Engineering an antibody Fv against RNA polymerase subunit H

The target is archaeal DNA-directed RNA polymerase subunit H: MPDKKAPEHELIPEHSIISKKEGEEILSTYKVSRLQIPKIKAKDAALDGMGAKAGDIVKVTRADGSVNYRLVV

The starting Fv, numbered sequentially along each chain, is: VH: QVQLQQPGAELVKPGASVKLSCKASGYTSTNFLIHWVKQRPGRGLEWIGRINHEKGIAAYNEKFKSKATLTVDKPSSTAYMALSSLTSADSAVYYCARNENGFPELFAYWGQGTTLTVSS VL: QAVVTQESALTTSPGETVTLTCRSSTGAITDSHNVNWVQEKPDHLFTGLIGGTSFRVPGVPARFSGSLIGDKAALTITGGQTEDEAIYFCALEIDDRWVFGGGTKLTVL

Predicted starting complex, target first:
């Protein structure tokens, strides 16, 4: 079971897979469909070791606390 | 309704510093970002940076990292941009813009801009 | 240095559909990018229209839509109105920076 984290680099923000419930709340709050959010490939280096699967929503958090969301494809 | 109030104009001398303000009002969460944007005639728009209003932590365009300092005063709901060592190249209209943290509408609501004139 | 390119000017008529485009010198704009569209009206009145490439800001009329067309981002105004006469900027996030296009002046005759 891979558990490696993405390579650490000062320019790579934190990535985390959010729960389905949290994902639905985010989409509902902003009234957007999954197809309207930016995508990230499951094999992206930033997701290495996380077990990300197509359909997951990834929360990206930068050092300043700014957040954005991506749909794993 | 979200509103961002900025002073209309500032006149300063070369070599001085100035602190531009952006007062946020309206019934919204405190988890939002304030972006700062520079507009010069014929040069389009340049993103300077953003500040997380809730955390007080800023991120900068590398071009402006030594020129601009972003801060917030939470009690007054006011964001500030300090510009140092002013030259005529700093004469521009400066906007603040706001979005809710967590979604991709980064430039949703704008102030009316402050016209900064750097003149001997 | 990345350059974001837009049409300098376009003309349309009330009721017509017009599409503005946004292109990056760094390559194709894809569904992994974040594109914002903003409108500037006279006296420096800026309002956000689109974020996340296709997400319409709450309160923006449904005639405005954002999409990808080929290698470009696009803002489409379906059934344009005289009040849509404005300058439209796209902004693209590249390497933790936002890069604005030069803006498209839309005239509605």
């Amino acid at each position: 079971m891979p558990d490696k984290k993405a390579p650490e680099h000062e320019l790579i923000p934190e990535h985390s897979i959010i729960s389905k419930k949290e994902g639905e709340e985010i989409l509902s709050t902003y009234k957007v469909s999954r197809l309207q959010i930016p995508k990230i490939k499951a094999k992206d280096a930033a997701l290495d070791g996380m077990g990300a699967k197509a359909g997951d929503i990834v929360k990206v958090t930068r050092a300043d606390g700014s957040v954005n969301y991506r749909l794993v494809v | 309704q979200v509103q961002l109030q900025q002073p209309g104009a500032e006149l300063v001398k070369p070599g001085a510093s100035v602190k531009l303000s952006c007062k946020a009002s309206g019934y919204t969460s405190t988890n939002f970002l304030i972006h700062w944007v520079k507009q010069r005639p014929g040069r389009g728009l340049e993103w300077i940076g953003r500040i997380n209003h809730e955390k007080g932590i800023a991120a900068y365009n590398e071009k402006f990292k030594s020129k601009a300092t972003l801060t917030v005063d939470k009690p007054s709901s006011t964001a500030y941009m300090a510009l140092s060592s002013l030259t005529s190249a700093d004469s521009a209209v400066y906007y603040c813009a706001r979005n809710e943290n967590g979604f991709p509408e980064l430039f949703a609501y704008w102030g009316q801009g402050t016209t900064l004139t750097v003149s001997s | 240095q990345a350059v974001v390119t837009q049409e300098s000017a376009l003309t349309t008529s009330p009721g017509e559909t017009v599409t503005l485009t946004c292109r990056s010198s760094t390559g194709a704009i894809t569904d992994s990018h974040n594109v914002n569209w903003v409108q500037e009206k006279p006296d420096h009145l800026f309002t956000g229209l689109i974020g996340g490439t296709s997400f319409r800001v709450p309160g923006v009329p449904a005639r405005f839509s954002g999409s990808l067309i080929g290698d470009k981002a696009a803002l489409t105004i379906t059934g344009g109105q005289t009040e849509d006469e404005a300058i439209y900027f796209c902004a693209l996030e590249i390497d933790d920076r936002w890069v604005f296009g030069g803006g498209t002046k839309l005239t509605v005759l």

All structures, and all judgments of whether binding rises, falls or holds, come from computation rather than measurement.

In round 1, our model suggests that heavy-chain G102S with light-chain D96F hinders recognition of the target. Light-chain D96 forms a salt bridge with target R62, whereas the uncharged phenylalanine rests against target P13. The serine loses the glycine's faint contacts, and hydrogen bonds to target G65 and S66 disappear. A new salt bridge from light-chain R97 to target E10 evidently does not compensate. The starting design remains the parent, on which the next variant is built.

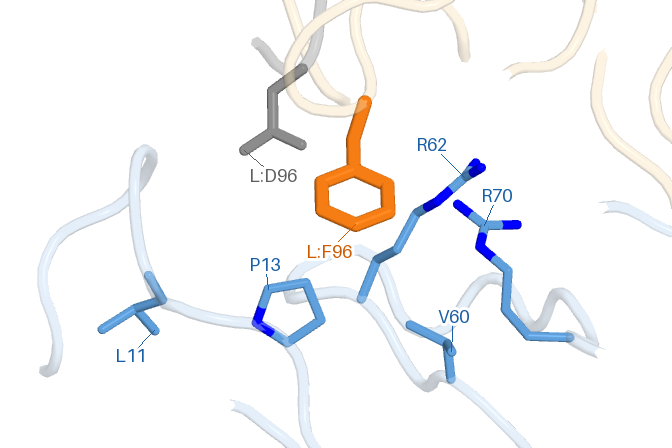
Light-chain D96F is shown with target L11, P13, V60, R62 and R70, with the old side chain gray, the new one orange and target residues blue. Each close-up shows one of several predicted models, with close polar atoms joined by dashes; some don't hold up in repeat predictions, and the text doesn't count them.

For round 2, heavy-chain L33A/R50Y with light-chain G52S/F55H, the computed call is that binding is sharply down. The variant cannot be placed reliably, so only the parent's contacts offer clues. There, heavy-chain R50 pairs with target D64 and hydrogen-bonds to target S66, which heavy-chain L33 also touches. Light-chain F55 lies against target Y30 and V32. Losing both charge and nonpolar surface probably undermines these contacts.

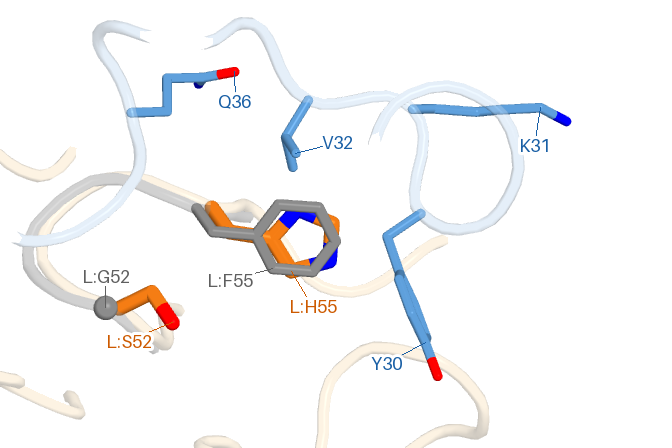
Light-chain G52S/F55H is laid onto the parent's pose beside target Y30, K31, V32 and Q36.

In round 3, heavy-chain N101F with light-chain D31A/F55V leaves the predicted hold on the target looser than the parent's. Heavy-chain N101 hydrogen-bonds to the backbone of target G65 and V67. Phenylalanine covers the same stretch, but its ring cannot make those bonds, a plausible cost. The light-chain alanine keeps the backbone bond to target K39, and the valine meets target V32 and Q36.

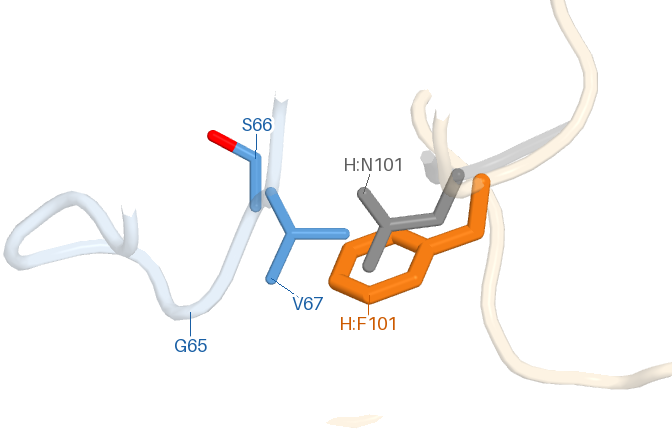
Heavy-chain N101F is shown with target G65, S66 and V67.

When introduced in round 4, heavy-chain R50K/A58V/E100Y with light-chain E93K impairs modelled binding. Heavy-chain K50 preserves the salt bridge to target D64 but not the hydrogen bond to S66. The light-chain charge reversal removes a salt bridge to target R62. Although the new tyrosine engages target Y30, the Fv shifts and heavy-chain N101 loses its grip on target G65 through V67.

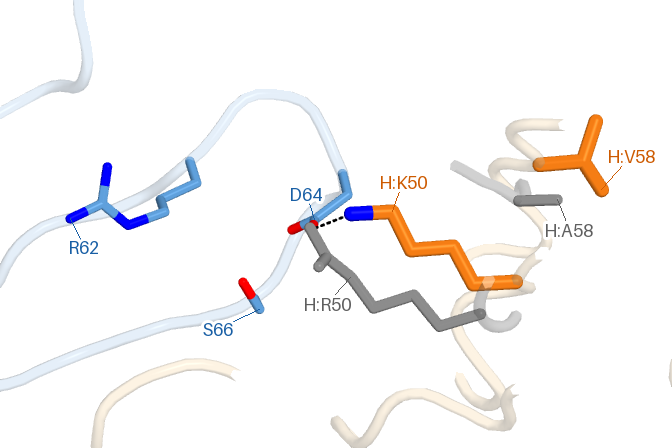
Heavy-chain R50K/A58V is shown with target R62, D64 and S66.

The round 5 replacements, heavy-chain A59H/N101S/F103W with light-chain F55Y, reduce predicted affinity. Serine, shorter than asparagine, no longer bonds to the backbone of target G65 and V67. The tryptophan keeps target V32 and I37 and adds P38, but gives up I26 and Y30. These losses may outweigh a new salt bridge between heavy-chain E105 and target R70.

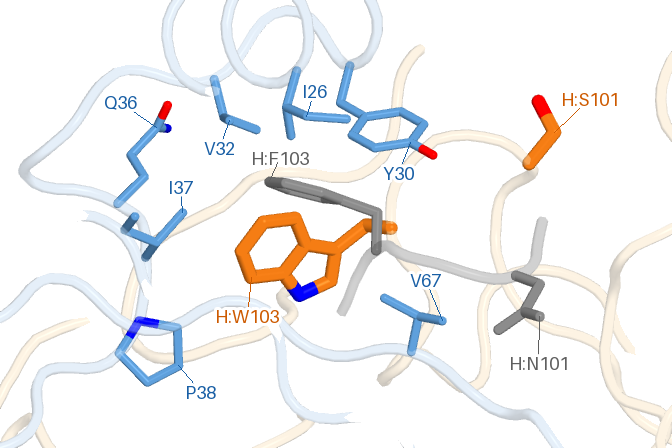
Heavy-chain N101S/F103W is shown with target I26, Y30, V32, Q36, I37, P38 and V67.

In round 6, our model suggests that heavy-chain R50H with light-chain S32W severely hinders recognition. No trustworthy complex emerges. Histidine is short and mostly neutral, so it is probably a poor partner for target D64. Tryptophan may also crowd the site where light-chain S32 only grazes target P38, K39 and R70.

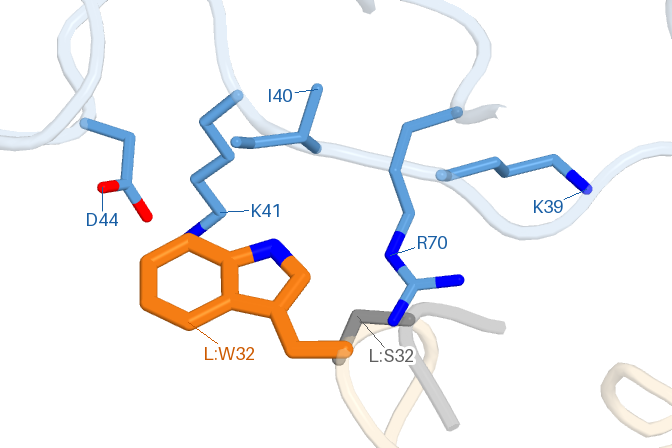
Light-chain S32W is shown with target K39, I40, K41, D44 and R70.

For round 7, heavy-chain N52K/G102S with light-chain S54K/F55Y, predicted binding is far down. The variant's position is uncertain. In the parent, heavy-chain N52 hydrogen-bonds to the backbone of target D64, a geometry that a long, flexible lysine may not reproduce. The light-chain changes also add charge and polarity near target V32 and Q36.

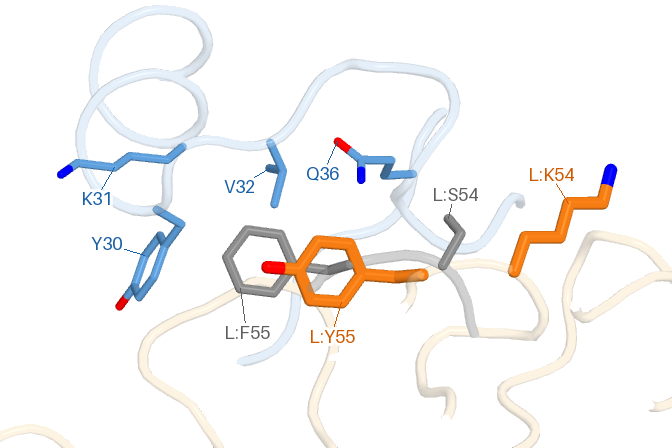
Light-chain S54K/F55Y is shown with target Y30, K31, V32 and Q36.

In round 8, heavy-chain R50L/G102A leaves the modelled hold much looser, with no dependable structure to inspect. Leucine can supply neither the salt bridge to target D64 nor the hydrogen bond to S66. Alanine adds a methyl group and restricts the backbone where heavy-chain CDR3 skims target Y30, V67 and Y69. Either change could contribute.

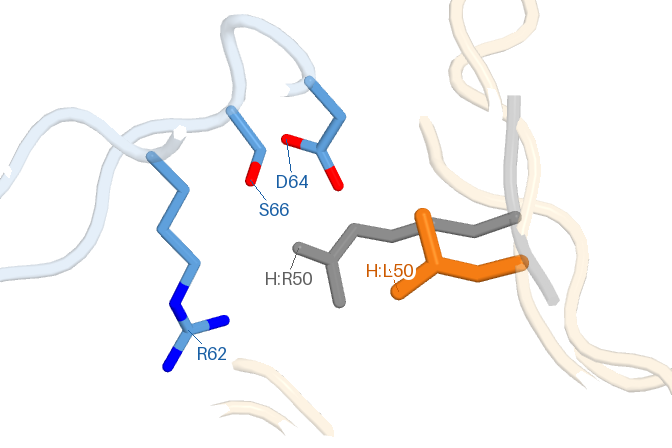
Heavy-chain R50L is shown with target R62, D64 and S66.

When introduced in round 9, heavy-chain R50Y with light-chain D31Q greatly impairs predicted binding, and the complex is again unresolved. Light-chain D31 bonds to target K39 through its backbone, a contact that survives alanine in round 3. Suspicion therefore falls mainly on the lost arginine, although that replacement is not tested alone.

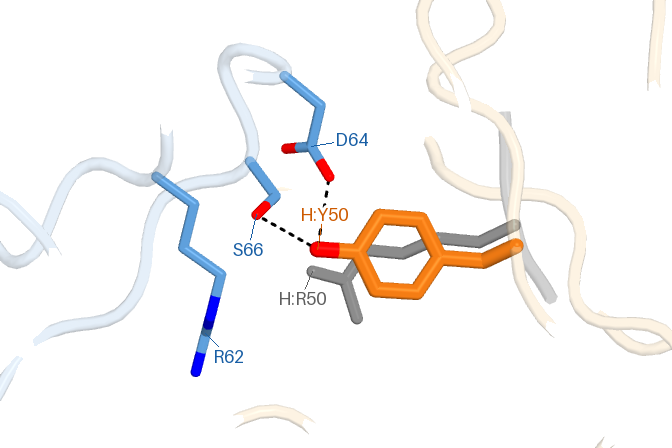
Heavy-chain R50Y is shown with target R62, D64 and S66.

The round 10 replacements, heavy-chain F103Y with light-chain S32Q/E93Q/D96Q, sharply reduce computed affinity and yield no reliable binding geometry. In the parent, light-chain E93 and D96 pair with target R62, and neutral glutamines cannot sustain that charge attraction. The tyrosine also brings a hydroxyl to the largely nonpolar patch of target I26, Y30, V32 and I37, where burying it could be costly.

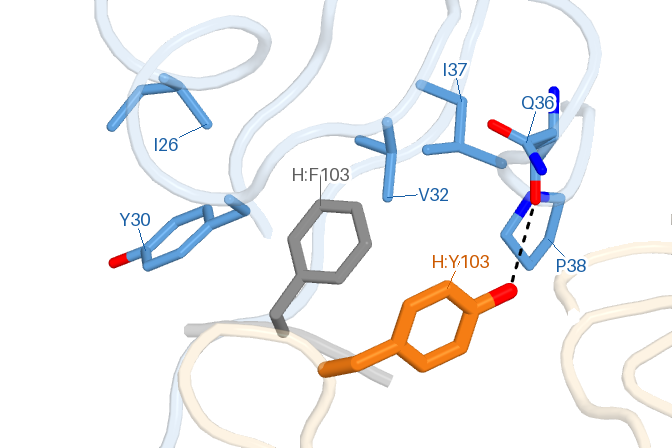
Heavy-chain F103Y is shown with target I26, Y30, V32, Q36, I37 and P38.

In round 11, our model suggests that heavy-chain L33N/E100W/G102Y with light-chain F55E strongly hinders recognition. Without a credible complex, the reasons are conjectural. Large aromatics replace heavy-chain residues that only brush target Y30 and may not fit, while glutamate puts a charge where a ring covered target Y30 and V32. The parent is still the starting design.

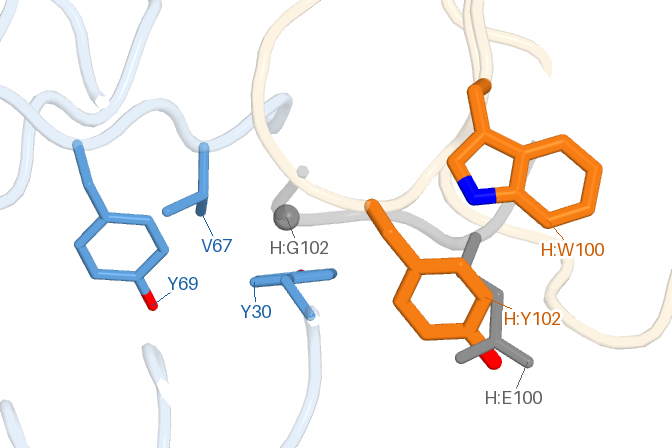
Heavy-chain E100W/G102Y is shown with target Y30, V67 and Y69.

For round 12, light-chain H33R/F55I, the computed call is that binding is up. The arginine, like the histidine before it, makes only glancing contact with target P38. Isoleucine keeps a nonpolar surface against target V32 and trades Y30 for Q36. These small differences do not clearly explain the gain. The variant becomes the parent.

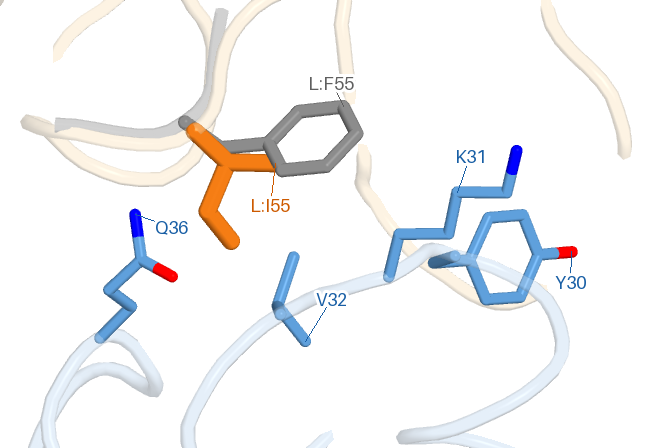
Light-chain F55I is shown with target Y30, K31, V32 and Q36.

In round 13, heavy-chain A58G with light-chain S32E/R33H leaves the predicted hold tighter than the new parent's. Where serine scarcely reached the target, light-chain E32 lies against target K39, forms a salt bridge with K41 and bonds through its backbone to R70. An acid plausibly suits this basic patch, despite nearby target D44. The restored light-chain H33 and the new heavy-chain G58 remain marginal contacts, at target P38 and D64 respectively. All three replacements carry forward.

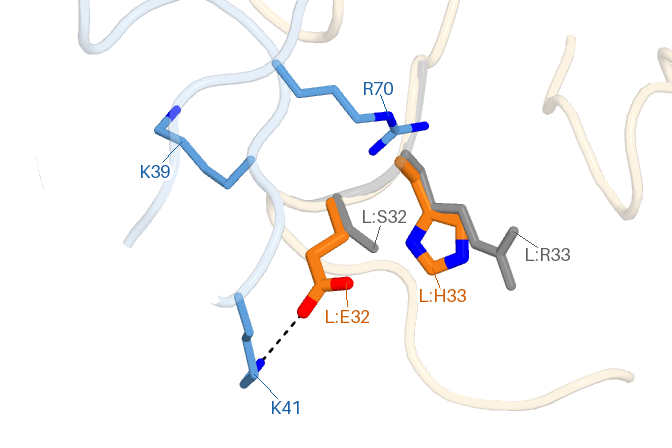
Light-chain S32E/R33H is shown with target K39, K41 and R70.

When introduced in round 14, heavy-chain P104F/E105V with light-chain E32S/I55F improves modelled binding. Heavy-chain P104 has no lasting contact, but phenylalanine there nestles against target V32, Q36, I37 and P38. Nearby, heavy-chain F103 gains contact with target V32, and the backbone of heavy-chain N101 bonds to target Y30. Heavy-chain V105, like the glutamate it replaces, makes no steady contact.

Both light-chain changes restore starting residues. The serine gives up the salt bridge to target K41 but keeps the backbone bond to R70, and the phenylalanine touches the same residues as isoleucine did. Fuller coverage of the nonpolar patch is a likely source of the gain, though no replacement is isolated. This variant becomes the parent.

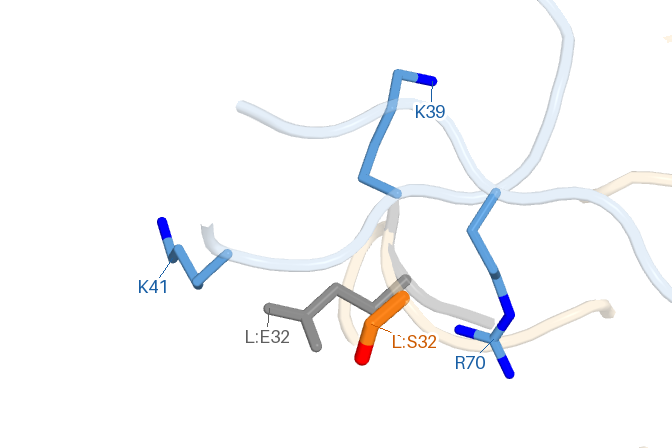
Light-chain E32S is shown with target K39, K41 and R70.

The round 15 replacements, heavy-chain G102Y/F103D/F104V with light-chain D96E, greatly reduce expected affinity, and the Fv finds no convincing placement. Aspartate puts a charge where heavy-chain F103 meets target Y30 and V32, and valine offers less surface than heavy-chain F104. Tyrosine may disturb the backbone bond between heavy-chain G102 and target V67. The light-chain change at least preserves the charge facing target R62. The parent is retained.

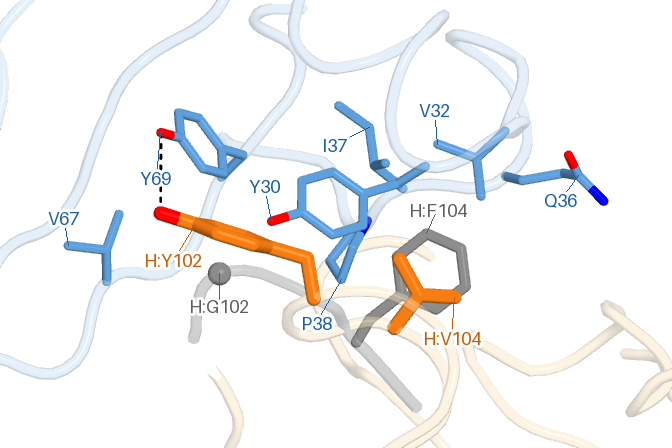
Heavy-chain G102Y/F104V is shown with target Y30, V32, Q36, I37, P38, V67 and Y69.

The best design overall comes from round 14: VH: QVQLQQPGAELVKPGASVKLSCKASGYTSTNFLIHWVKQRPGRGLEWIGRINHEKGIGAYNEKFKSKATLTVDKPSSTAYMALSSLTSADSAVYYCARNENGFFVLFAYWGQGTTLTVSS VL: QAVVTQESALTTSPGETVTLTCRSSTGAITDSHNVNWVQEKPDHLFTGLIGGTSFRVPGVPARFSGSLIGDKAALTITGGQTEDEAIYFCALEIDDRWVFGGGTKLTVL

It is predicted to bind far better than the starting Fv, and its interface is modelled with confidence. It differs only by heavy-chain A58G/P104F/E105V, because every accepted light-chain replacement is later reversed.

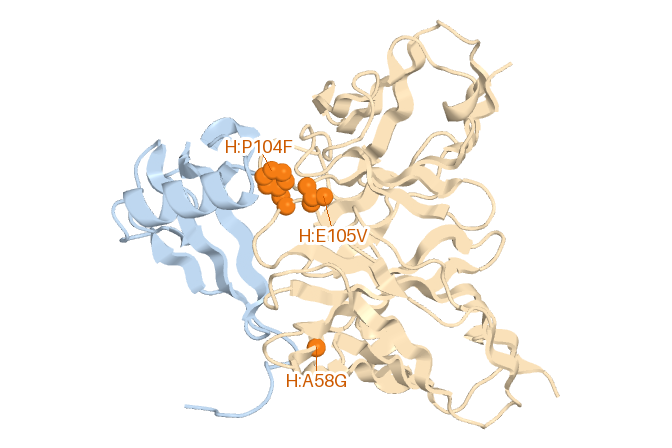
The whole final complex is shown with the target pale blue, the binder pale orange and the side chains that differ from the start as orange spheres.

Against this target, the predictions favor matched charges and hydrogen bonds along target R62 through V67. They favor arginine at heavy-chain 50 for target D64 and S66, acids at light-chain 93 and 96 for target R62, and asparagines at heavy-chain 52 and 101 to engage the target backbone. Glycine at heavy-chain 102 appears to let the loop lie close to target V67.

On the neighboring patch of target Y30, V32, Q36, I37 and P38, they favor nonpolar cover: phenylalanines at heavy-chain 103 and 104, and phenylalanine or isoleucine at light-chain 55. Light-chain 31 and 32 hydrogen-bond through their backbones, and the latter accommodates serine or glutamate.

Because every round combines replacements, these preferences are inferences. With that caution, the predictions argue against replacing heavy-chain R50 or N101, enlarging heavy-chain G102, neutralizing or reversing the acids that face target R62, and placing acidic side chains on the nonpolar patch.